Scientist: The target is phosphoribosylformylglycinamidine synthase from Thermoproteaceae, possibly just one domain of it, and the binder is a nanobody.

Target sequence: MKYAVYLNVTYKPSIRDPEGETISKDLLGRLGYSVEVRAGKCLVLVIDAQSPEEAASNALKIAKEARLGNPNVHVVEVLKVAPL

Starting nanobody: DVQLVESGGGSVQAGGSLRLSCAASGRTYRIGRVAWFRQAPGKEREFVVAINLTLDTTSYADSVKGRFTISVDNAKDTVYLQMNSLKPEDTAVYYCAALDRLTEDGYRRKYWGLGTQVTVSS

A model of the two together, with the target as the first chain:
């Protein structure tokens, strides 16, 4: 069965996020908002698996092997698993 | 961090119903799984039900299947436990627990509430 696994790659909470800061300061700040922003990249992996648990596990294994995030500065997490 | 506060406990006659709430505050967007546990006097804490928010799955202990239902209100960051057809055996302190979303390094922080008393009389 095919699953869409939504992986999110973000900076760890303690790590500076230049893209989020630019959005907060230069885009939202100019519009008058005072909003903290953390930016991330959502990668949707289409995985053949026998369960959503297997799909999530395989997607995270792929992410680690392919270095979709840098483990020193990023968190790679599963946001959602949806059947296709 | 995440804080969990249970409410809705109380006393009820056998056959009655209660709805427990587990309100989460703090960094609630990180929670991937919520569970209810219960502990009767002199017994070990036992699993009741869990909802996996990432996988959209639920699991129930055999002793409560068909009587208890877990649900989520994302707008209020609250998880509910609807308890129907209550029995004296259901008497316990009910605890809410939460677990962070799954990440590639496997580390998942766990959070516990302080519990709410449920008493079911004959």
């Amino acid at each position: 069965m095919k699953y869409a696994v939504y992986l999110n790659v973000t900076y760890k909470p303690s790590i500076r996020d230049p893209e989020g800061e630019t959005i907060s300061k230069d885009l939202l700040g100019r519009l008058g908002y005072s909003v903290e922003v953390r930016a991330g990249k959502c990668l949707v992996l289409v995985i053949d698996a026998q369960s959503p648990e297997e799909a999530a596990s395989n997607a995270l294994k792929i992410a680690k092997e392919a270095r979709l995030g840098n483990p020193n500065v990023h968190v790679v997490e599963v946001l959602k698993v949806a059947p296709l | 961090d995440v804080q969990l506060v249970e409410s809705g406990g109380g006393s009820v006659q056998a056959g009655g119903s209660l709805r427990l709430s587990c309100a989460a505050s703090g960094r609630t967007y990180r929670i991937g799984r919520v569970a209810w546990f219960r502990q009767a006097p002199g017994k070990e804490r036992e699993f009741v039900v869990a909802i996996n928010l990432t996988l959209d799955t639920t699991s129930y202990a055999d002793s409560v299947k068909g009587r208890f239902t877990i649900s989520v209100d994302n707008a209020k960051d609250t998880v509910y436990l609807q308890m129907n057809s209550l029995k004296p055996e259901d008497t316990a302190v009910y605890y809410c627990a939460a677990l962070d979303r799954l990440t590639e390094d496997g580390y998942r922080r766990k959070y516990w509430g302080l519990g709410t008393q449920v008493t079911v009389s004959s």

Numbering is sequential along each chain, not by an antibody scheme. Where is the site?

Colleague: It spans the target's strand from H74 to V81, the helix from P52 to K64, and nearby loops. The nanobody's T54, L102 and E104 form backbone hydrogen bonds with the target's V81, V78 and V76, respectively. Every structure here is predicted, and each verdict on binding is computed from those structures, not measured.

Scientist: Take T54→I with T57→S, in the nanobody's CDR2. T54 rests against the target's V78 and K80, while T57 grazes its E53.

Colleague: Predicted binding is reduced, and no reliable pose emerges. Isoleucine may crowd the strand, but this design cannot separate the two mutations.

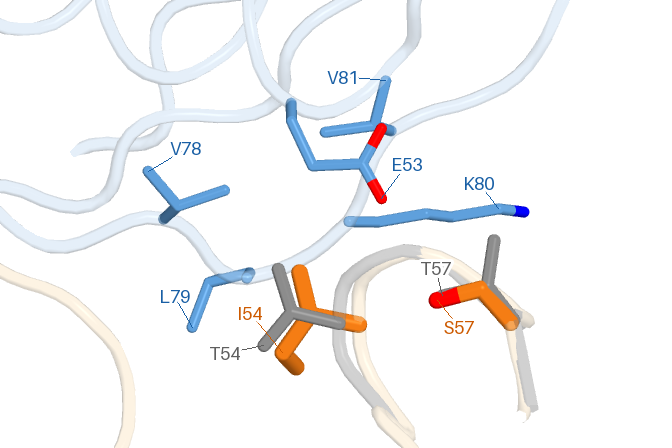
T54→I and T57→S near the target's E53 and V78 to V81, with old side chains gray, new ones orange and target residues blue. These views use one predicted model apiece and draw its polar contacts as dashes; the discussion ignores those that don't recur across predictions.

Scientist: What about T54→F with L55→Y? The nanobody's L55 contacts the target's P52, E53 and V81.

Colleague: The pair is predicted to be severely damaging, and the nanobody's placement becomes uncertain. A ring at 54 may be too bulky so near the strand, though neither mutation is isolated.

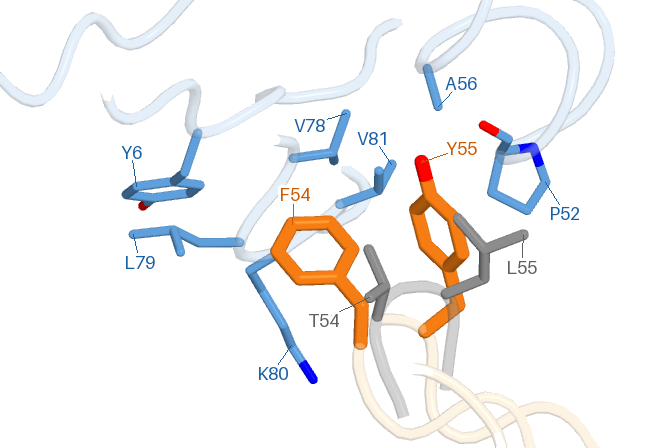
T54→F and L55→Y, laid onto the earlier pose, near the target's P52, A56 and V78 to V81.

Scientist: In CDR3, R101 forms a salt bridge with the target's E77 and leans on its L79. How does R101→S fare?

Colleague: It comes out far behind in the prediction, without a dependable pose. Serine probably lacks both the charge to pair with E77 and the length to cover L79.

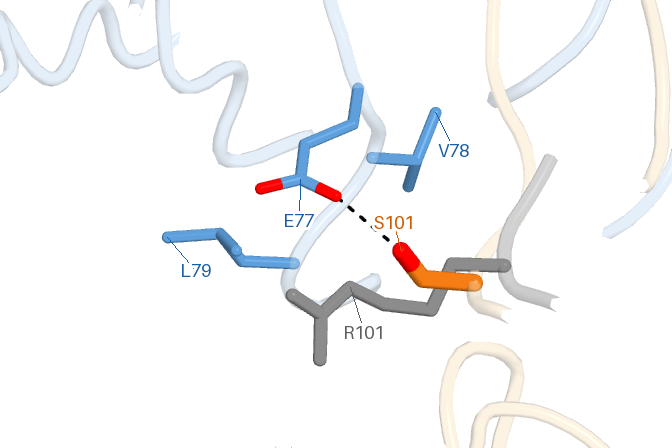
R101→S beside the target's E77, V78 and L79.

Scientist: And L53→Y with L55→Y? L53 has no consistent target contact, while L55 lies against the target's P52, E53 and V81.

Colleague: This is predicted to strengthen binding, and it becomes the current lead. Y53 brushes the target's L79, and Y55 keeps leucine's partners, although T54 loses contact with V78. A broad ring may cover the patch between helix and strand better, but the credit belongs to the pair.

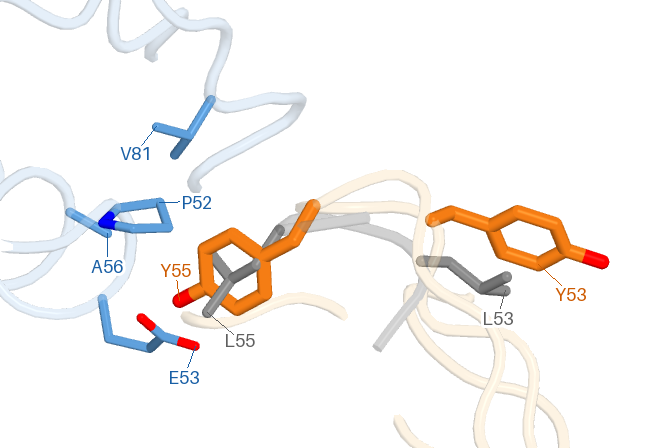
L53→Y and L55→Y, with the target's P52, E53, A56 and V81.

Scientist: The nanobody's L102 touches the target's L60 and V78, with a backbone bond to V78. What does L102→E do?

Colleague: Predicted binding is improved, so E102 joins the current lead. It keeps both interactions with V78 but leaves L60, while Y55 gains the target's A56. Glutamate's methylenes can plausibly pack while its charge stays solvated, though the contacts don't clearly explain the gain.

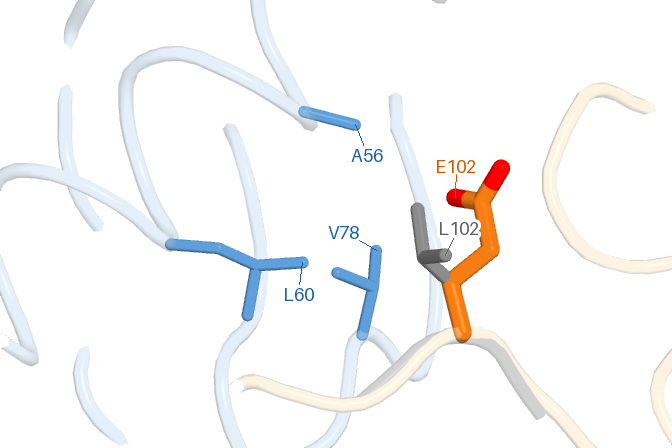
L102→E near the target's A56, L60 and V78.

Scientist: Consider E104→N. The nanobody's E104 sits against the target's K64 and V76, and bonds to V76 through the backbone.

Colleague: That mutation is predicted to be deleterious. N104 adds a hydrogen bond to V76's backbone but loses K64. Giving up negative charge near that lysine, with little packing in return, may be the cost.

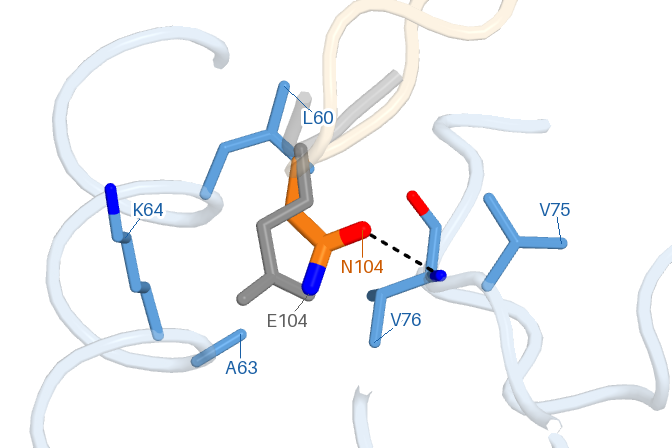
E104→N among the target's L60, A63, K64, V75 and V76.

Scientist: What about T54→I alone? In the current lead, T54 contacts the target's K80 and makes its backbone bond with V81.

Colleague: It is predicted to weaken binding. I54 retains both interactions, so the contacts offer no explanation. Its extra bulk may sit awkwardly where the backbones meet.

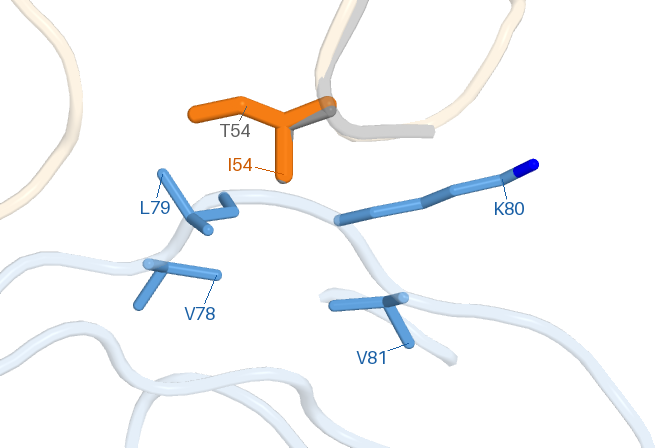
T54→I alongside the target's V78 to V81.

Scientist: The nanobody's T103 lies against the target's E77. How does T103→M do?

Colleague: Predicted binding is sharply reduced, with no trustworthy pose. Position 103 lies between two residues that bond to the target's backbone, so a longer, nonpolar side chain might upset that pairing.

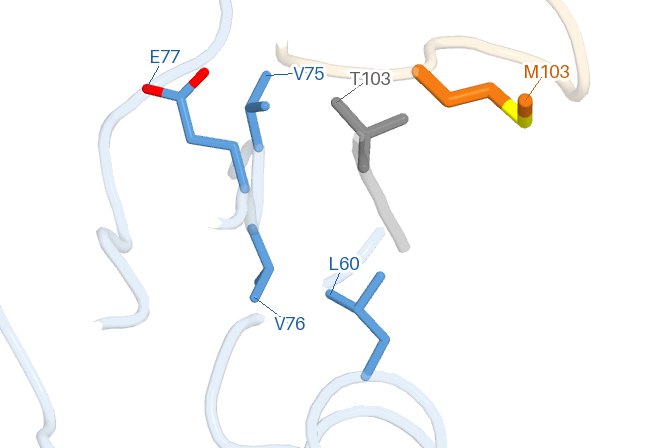
T103→M, laid onto the earlier pose, near the target's L60, V75, V76 and E77.

Scientist: Take R30→K with Y55→F. R30, in CDR1, has a hydrogen bond to the target's T10 and a salt bridge with its E77. Y55 covers the target's P52, E53, A56 and V81.

Colleague: The design comes out behind in the prediction. K30 only skims the target's P13 and E77, while F55 keeps all of tyrosine's partners. Either the missing hydroxyl or the switch to lysine could be responsible.

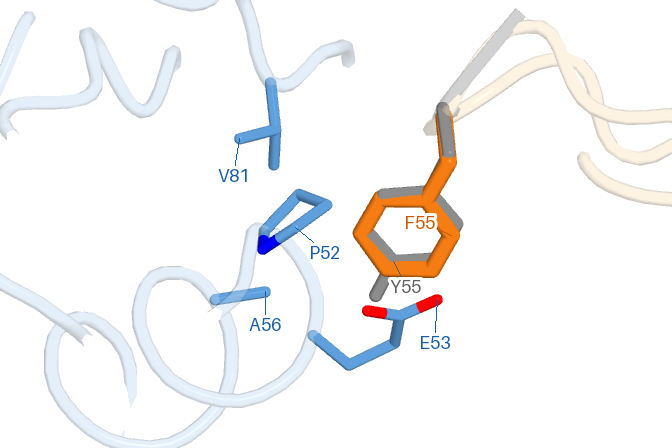
Y55→F against the target's P52, E53, A56 and V81.

Scientist: And Y55→L alone, at that same patch, with Y53 still in place?

Colleague: The reversion is predicted to be damaging. Leucine holds the target's P52, E53 and V81 but misses A56. This isolates a benefit of tyrosine, probably its wider coverage of the helix.

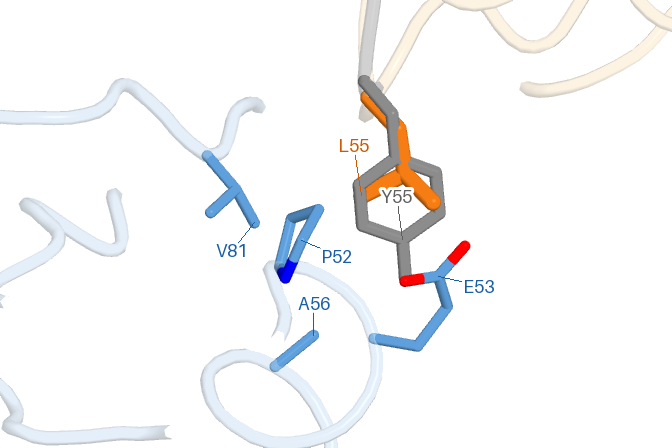
Y55→L beside the target's P52, E53, A56 and V81.

Scientist: How about E104→D, where glutamate touches the target's K64 and V76?

Colleague: Predicted binding is essentially unchanged, and the current lead stays. Like asparagine, aspartate loses the K64 contact and adds a hydrogen bond to V76's backbone. Their different outcomes suggest that negative charge helps a small side chain here.

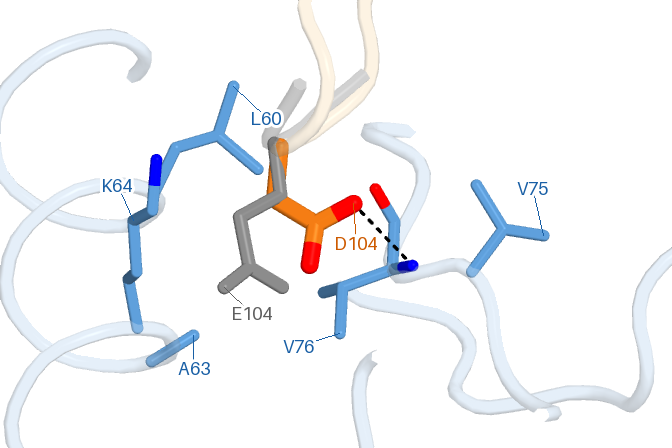
E104→D near the target's L60, A63, K64, V75 and V76.

Scientist: What happens with T103→I, again at the threonine next to the target's E77?

Colleague: It is predicted to be strongly deleterious, and the model finds no convincing pose. Isoleucine branches as threonine does, so branching alone seems insufficient. Threonine's small size, its hydroxyl or both may matter.

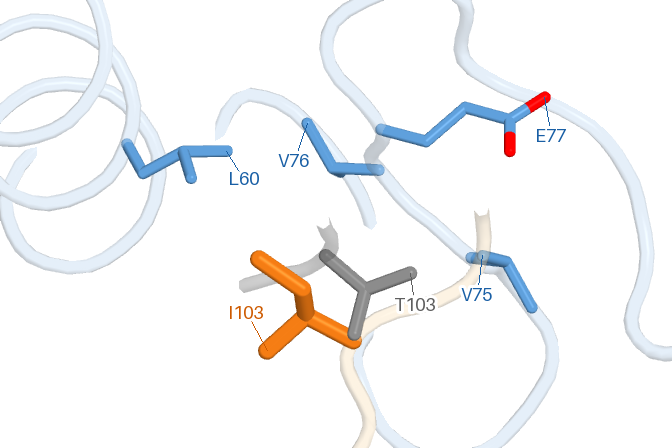
T103→I near the target's L60, V75, V76 and E77.

Scientist: Suppose we combine R30→K and E102→D. R30 engages the target's T10 and E77, and E102 both touches V78 and bonds to its backbone.

Colleague: Together they are predicted to weaken binding. K30 makes only glancing contact with E77, and D102 keeps the backbone bond but no longer rests on V78. Shorter reach could matter at either position.

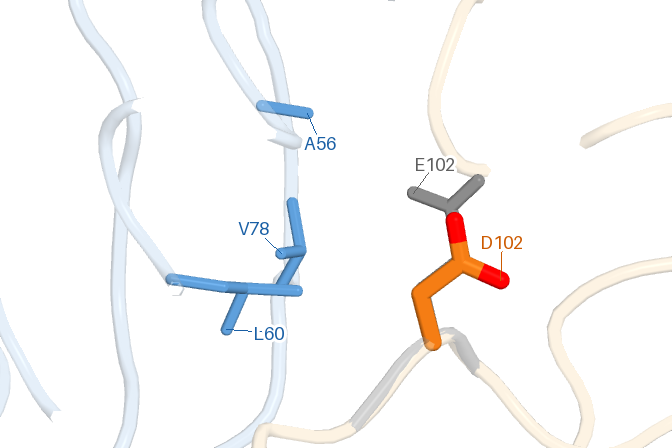
E102→D near the target's A56, L60 and V78.

Scientist: What about R101→W? Arginine lies along the target's E77 and L79, pairing with E77's charge.

Colleague: Predicted binding is reduced. W101 still contacts both residues but cannot form the salt bridge. Since serine fares much worse in the starting design, bulk probably preserves part of arginine's contribution, with charge supplying more.

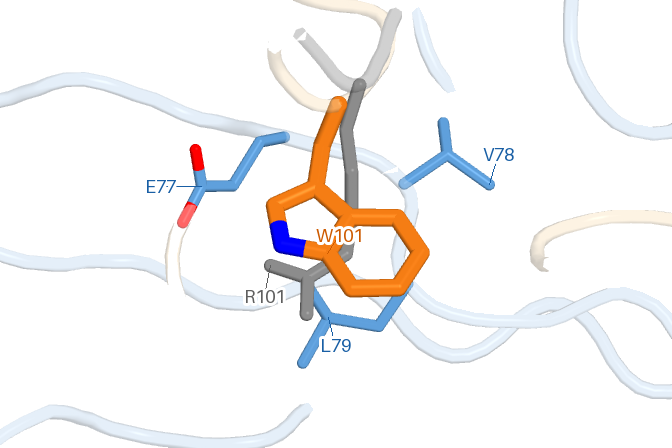
R101→W beside the target's E77, V78 and L79.

Scientist: And R30→S, at the arginine that bonds to the target's T10 and E77?

Colleague: It is predicted to be neutral, so the current lead stands. S30 has no lasting target contact, which suggests those bonds are dispensable. That shifts suspicion toward Y55→F and E102→D in the earlier pairs, although lysine could have its own cost.

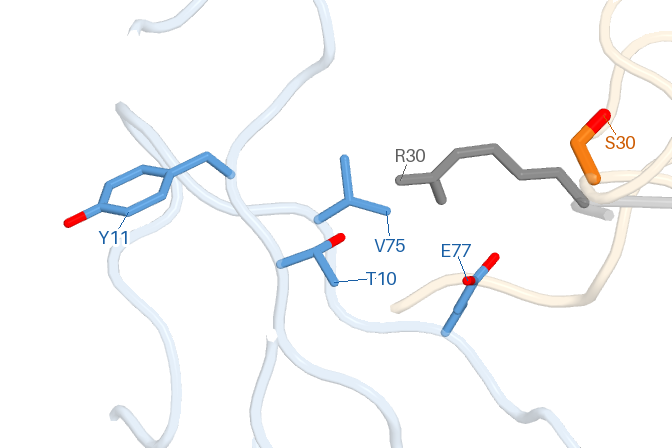
R30→S near the target's T10, Y11, V75 and E77.

Scientist: The nanobody's D56, in CDR2, just grazes the target's K80. How does D56→L fare?

Colleague: That design falls behind in the prediction. L56 makes no persistent contact with the target. Aspartate's attraction to the lysine probably helps even at a distance, and leucine offers nothing in exchange.

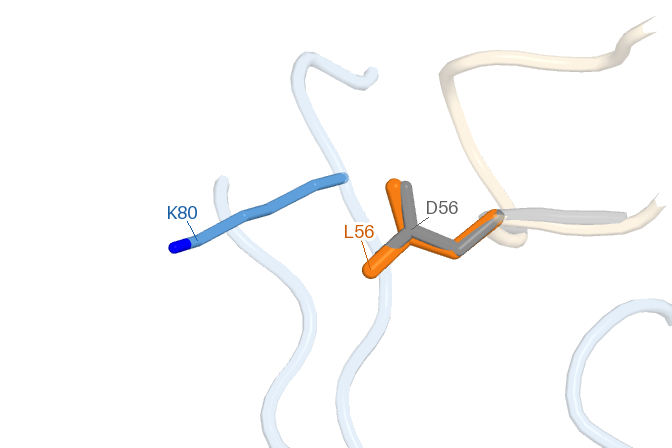
D56→L near the target's K80.

Scientist: What does E104→W do, replacing the glutamate against the target's K64 and V76?

Colleague: It is predicted to be advantageous and becomes the current lead. W104 keeps the backbone bond and nestles among the target's L60, A63, K64, G69, N70, P71, V75 and V76. The large ring appears to fill a hollow between helix, loop and strand, more than repaying the lost charge.

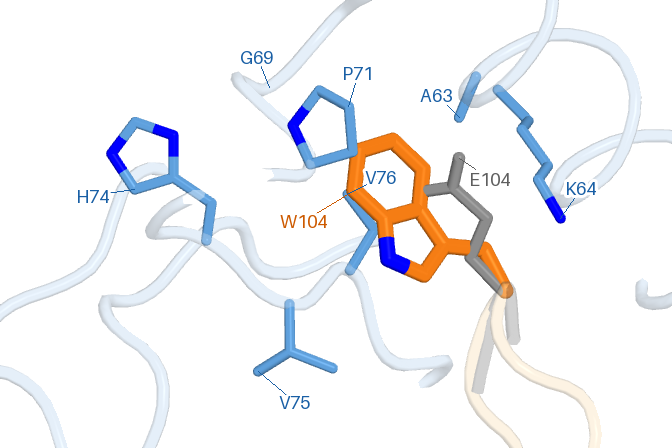
E104→W among the target's A63, K64, G69, P71, H74, V75 and V76.

Scientist: Consider T54→V. Here T54 touches the target's V78 and K80, with its backbone bond to V81.

Colleague: Valine is predicted to be tolerated, with no clear gain, so the current lead keeps threonine. V54 retains K80 and the backbone bond, trading V78 for L79. Since valine matches threonine's size and isoleucine exceeds it, size seems more important than the hydroxyl.

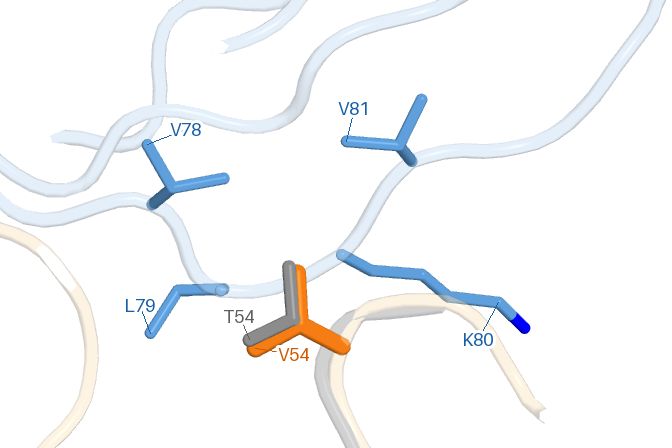
T54→V alongside the target's V78 to V81.

Scientist: And E102→D alone, where glutamate rests on the target's V78 and bonds to its backbone?

Colleague: This mutation is predicted to be deleterious. The backbone bond survives, but both D102 and T54 lose their packing against V78. The charge is the same, so glutamate's extra methylene probably matters.

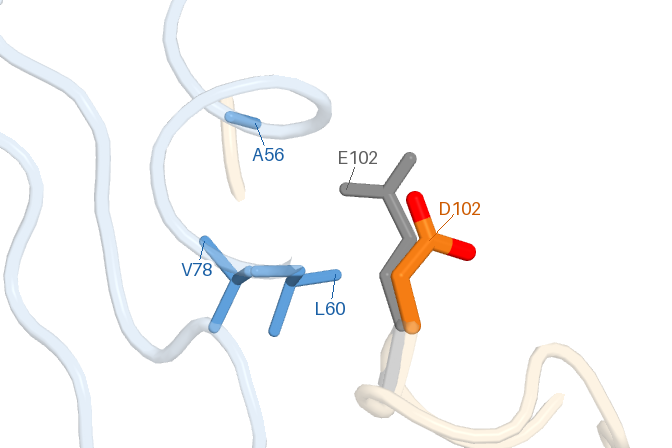
E102→D beside the target's A56, L60 and V78.

Scientist: Which design is best overall?

Colleague: The one carrying L53→Y, L55→Y, L102→E and E104→W. Its predicted binding is greatly improved over the start, and its modelled interface is confident, including a salt bridge from D56 to the target's K80.

Its sequence: DVQLVESGGGSVQAGGSLRLSCAASGRTYRIGRVAWFRQAPGKEREFVVAINYTYDTTSYADSVKGRFTISVDNAKDTVYLQMNSLKPEDTAVYYCAALDRETWDGYRRKYWGLGTQVTVSS

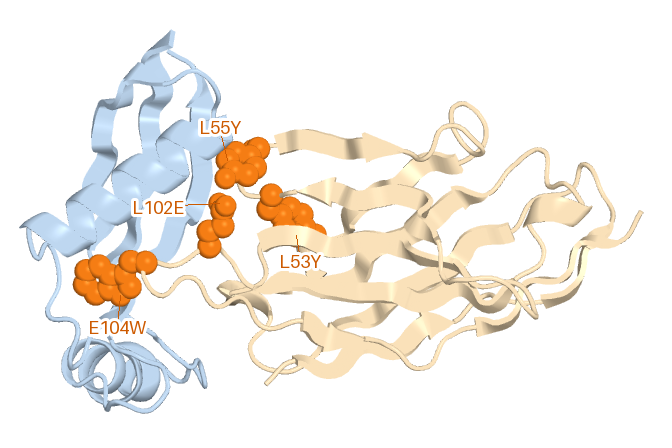
The whole final complex, with the target pale blue, the nanobody pale orange and side chains that differ from the start as orange spheres.

Scientist: So what does this target want from a binder?

Colleague: The predictions favor backbone pairing with the target's V76, V78 and V81, supplied by nanobody positions 104, 102 and 54. On either side of that pairing, they favor aromatic rings: tryptophan at 104 in the hollow beside the target's K64 and P71, and tyrosine at 55 over its P52, A56 and V81.

They also favor arginine at 101 facing the target's E77, aspartate at 56 facing its K80, and glutamate at 102 to reach its V78. Position 54 suits a compact threonine or valine, and 103 does best as threonine. The nanobody's R30 appears optional, and Y53's own contribution is unresolved.

The predictions argue against larger hydrophobic residues at 54 or 103, removing the charge at 56 or 101, leucine at 55, aspartate at 102 and asparagine at 104.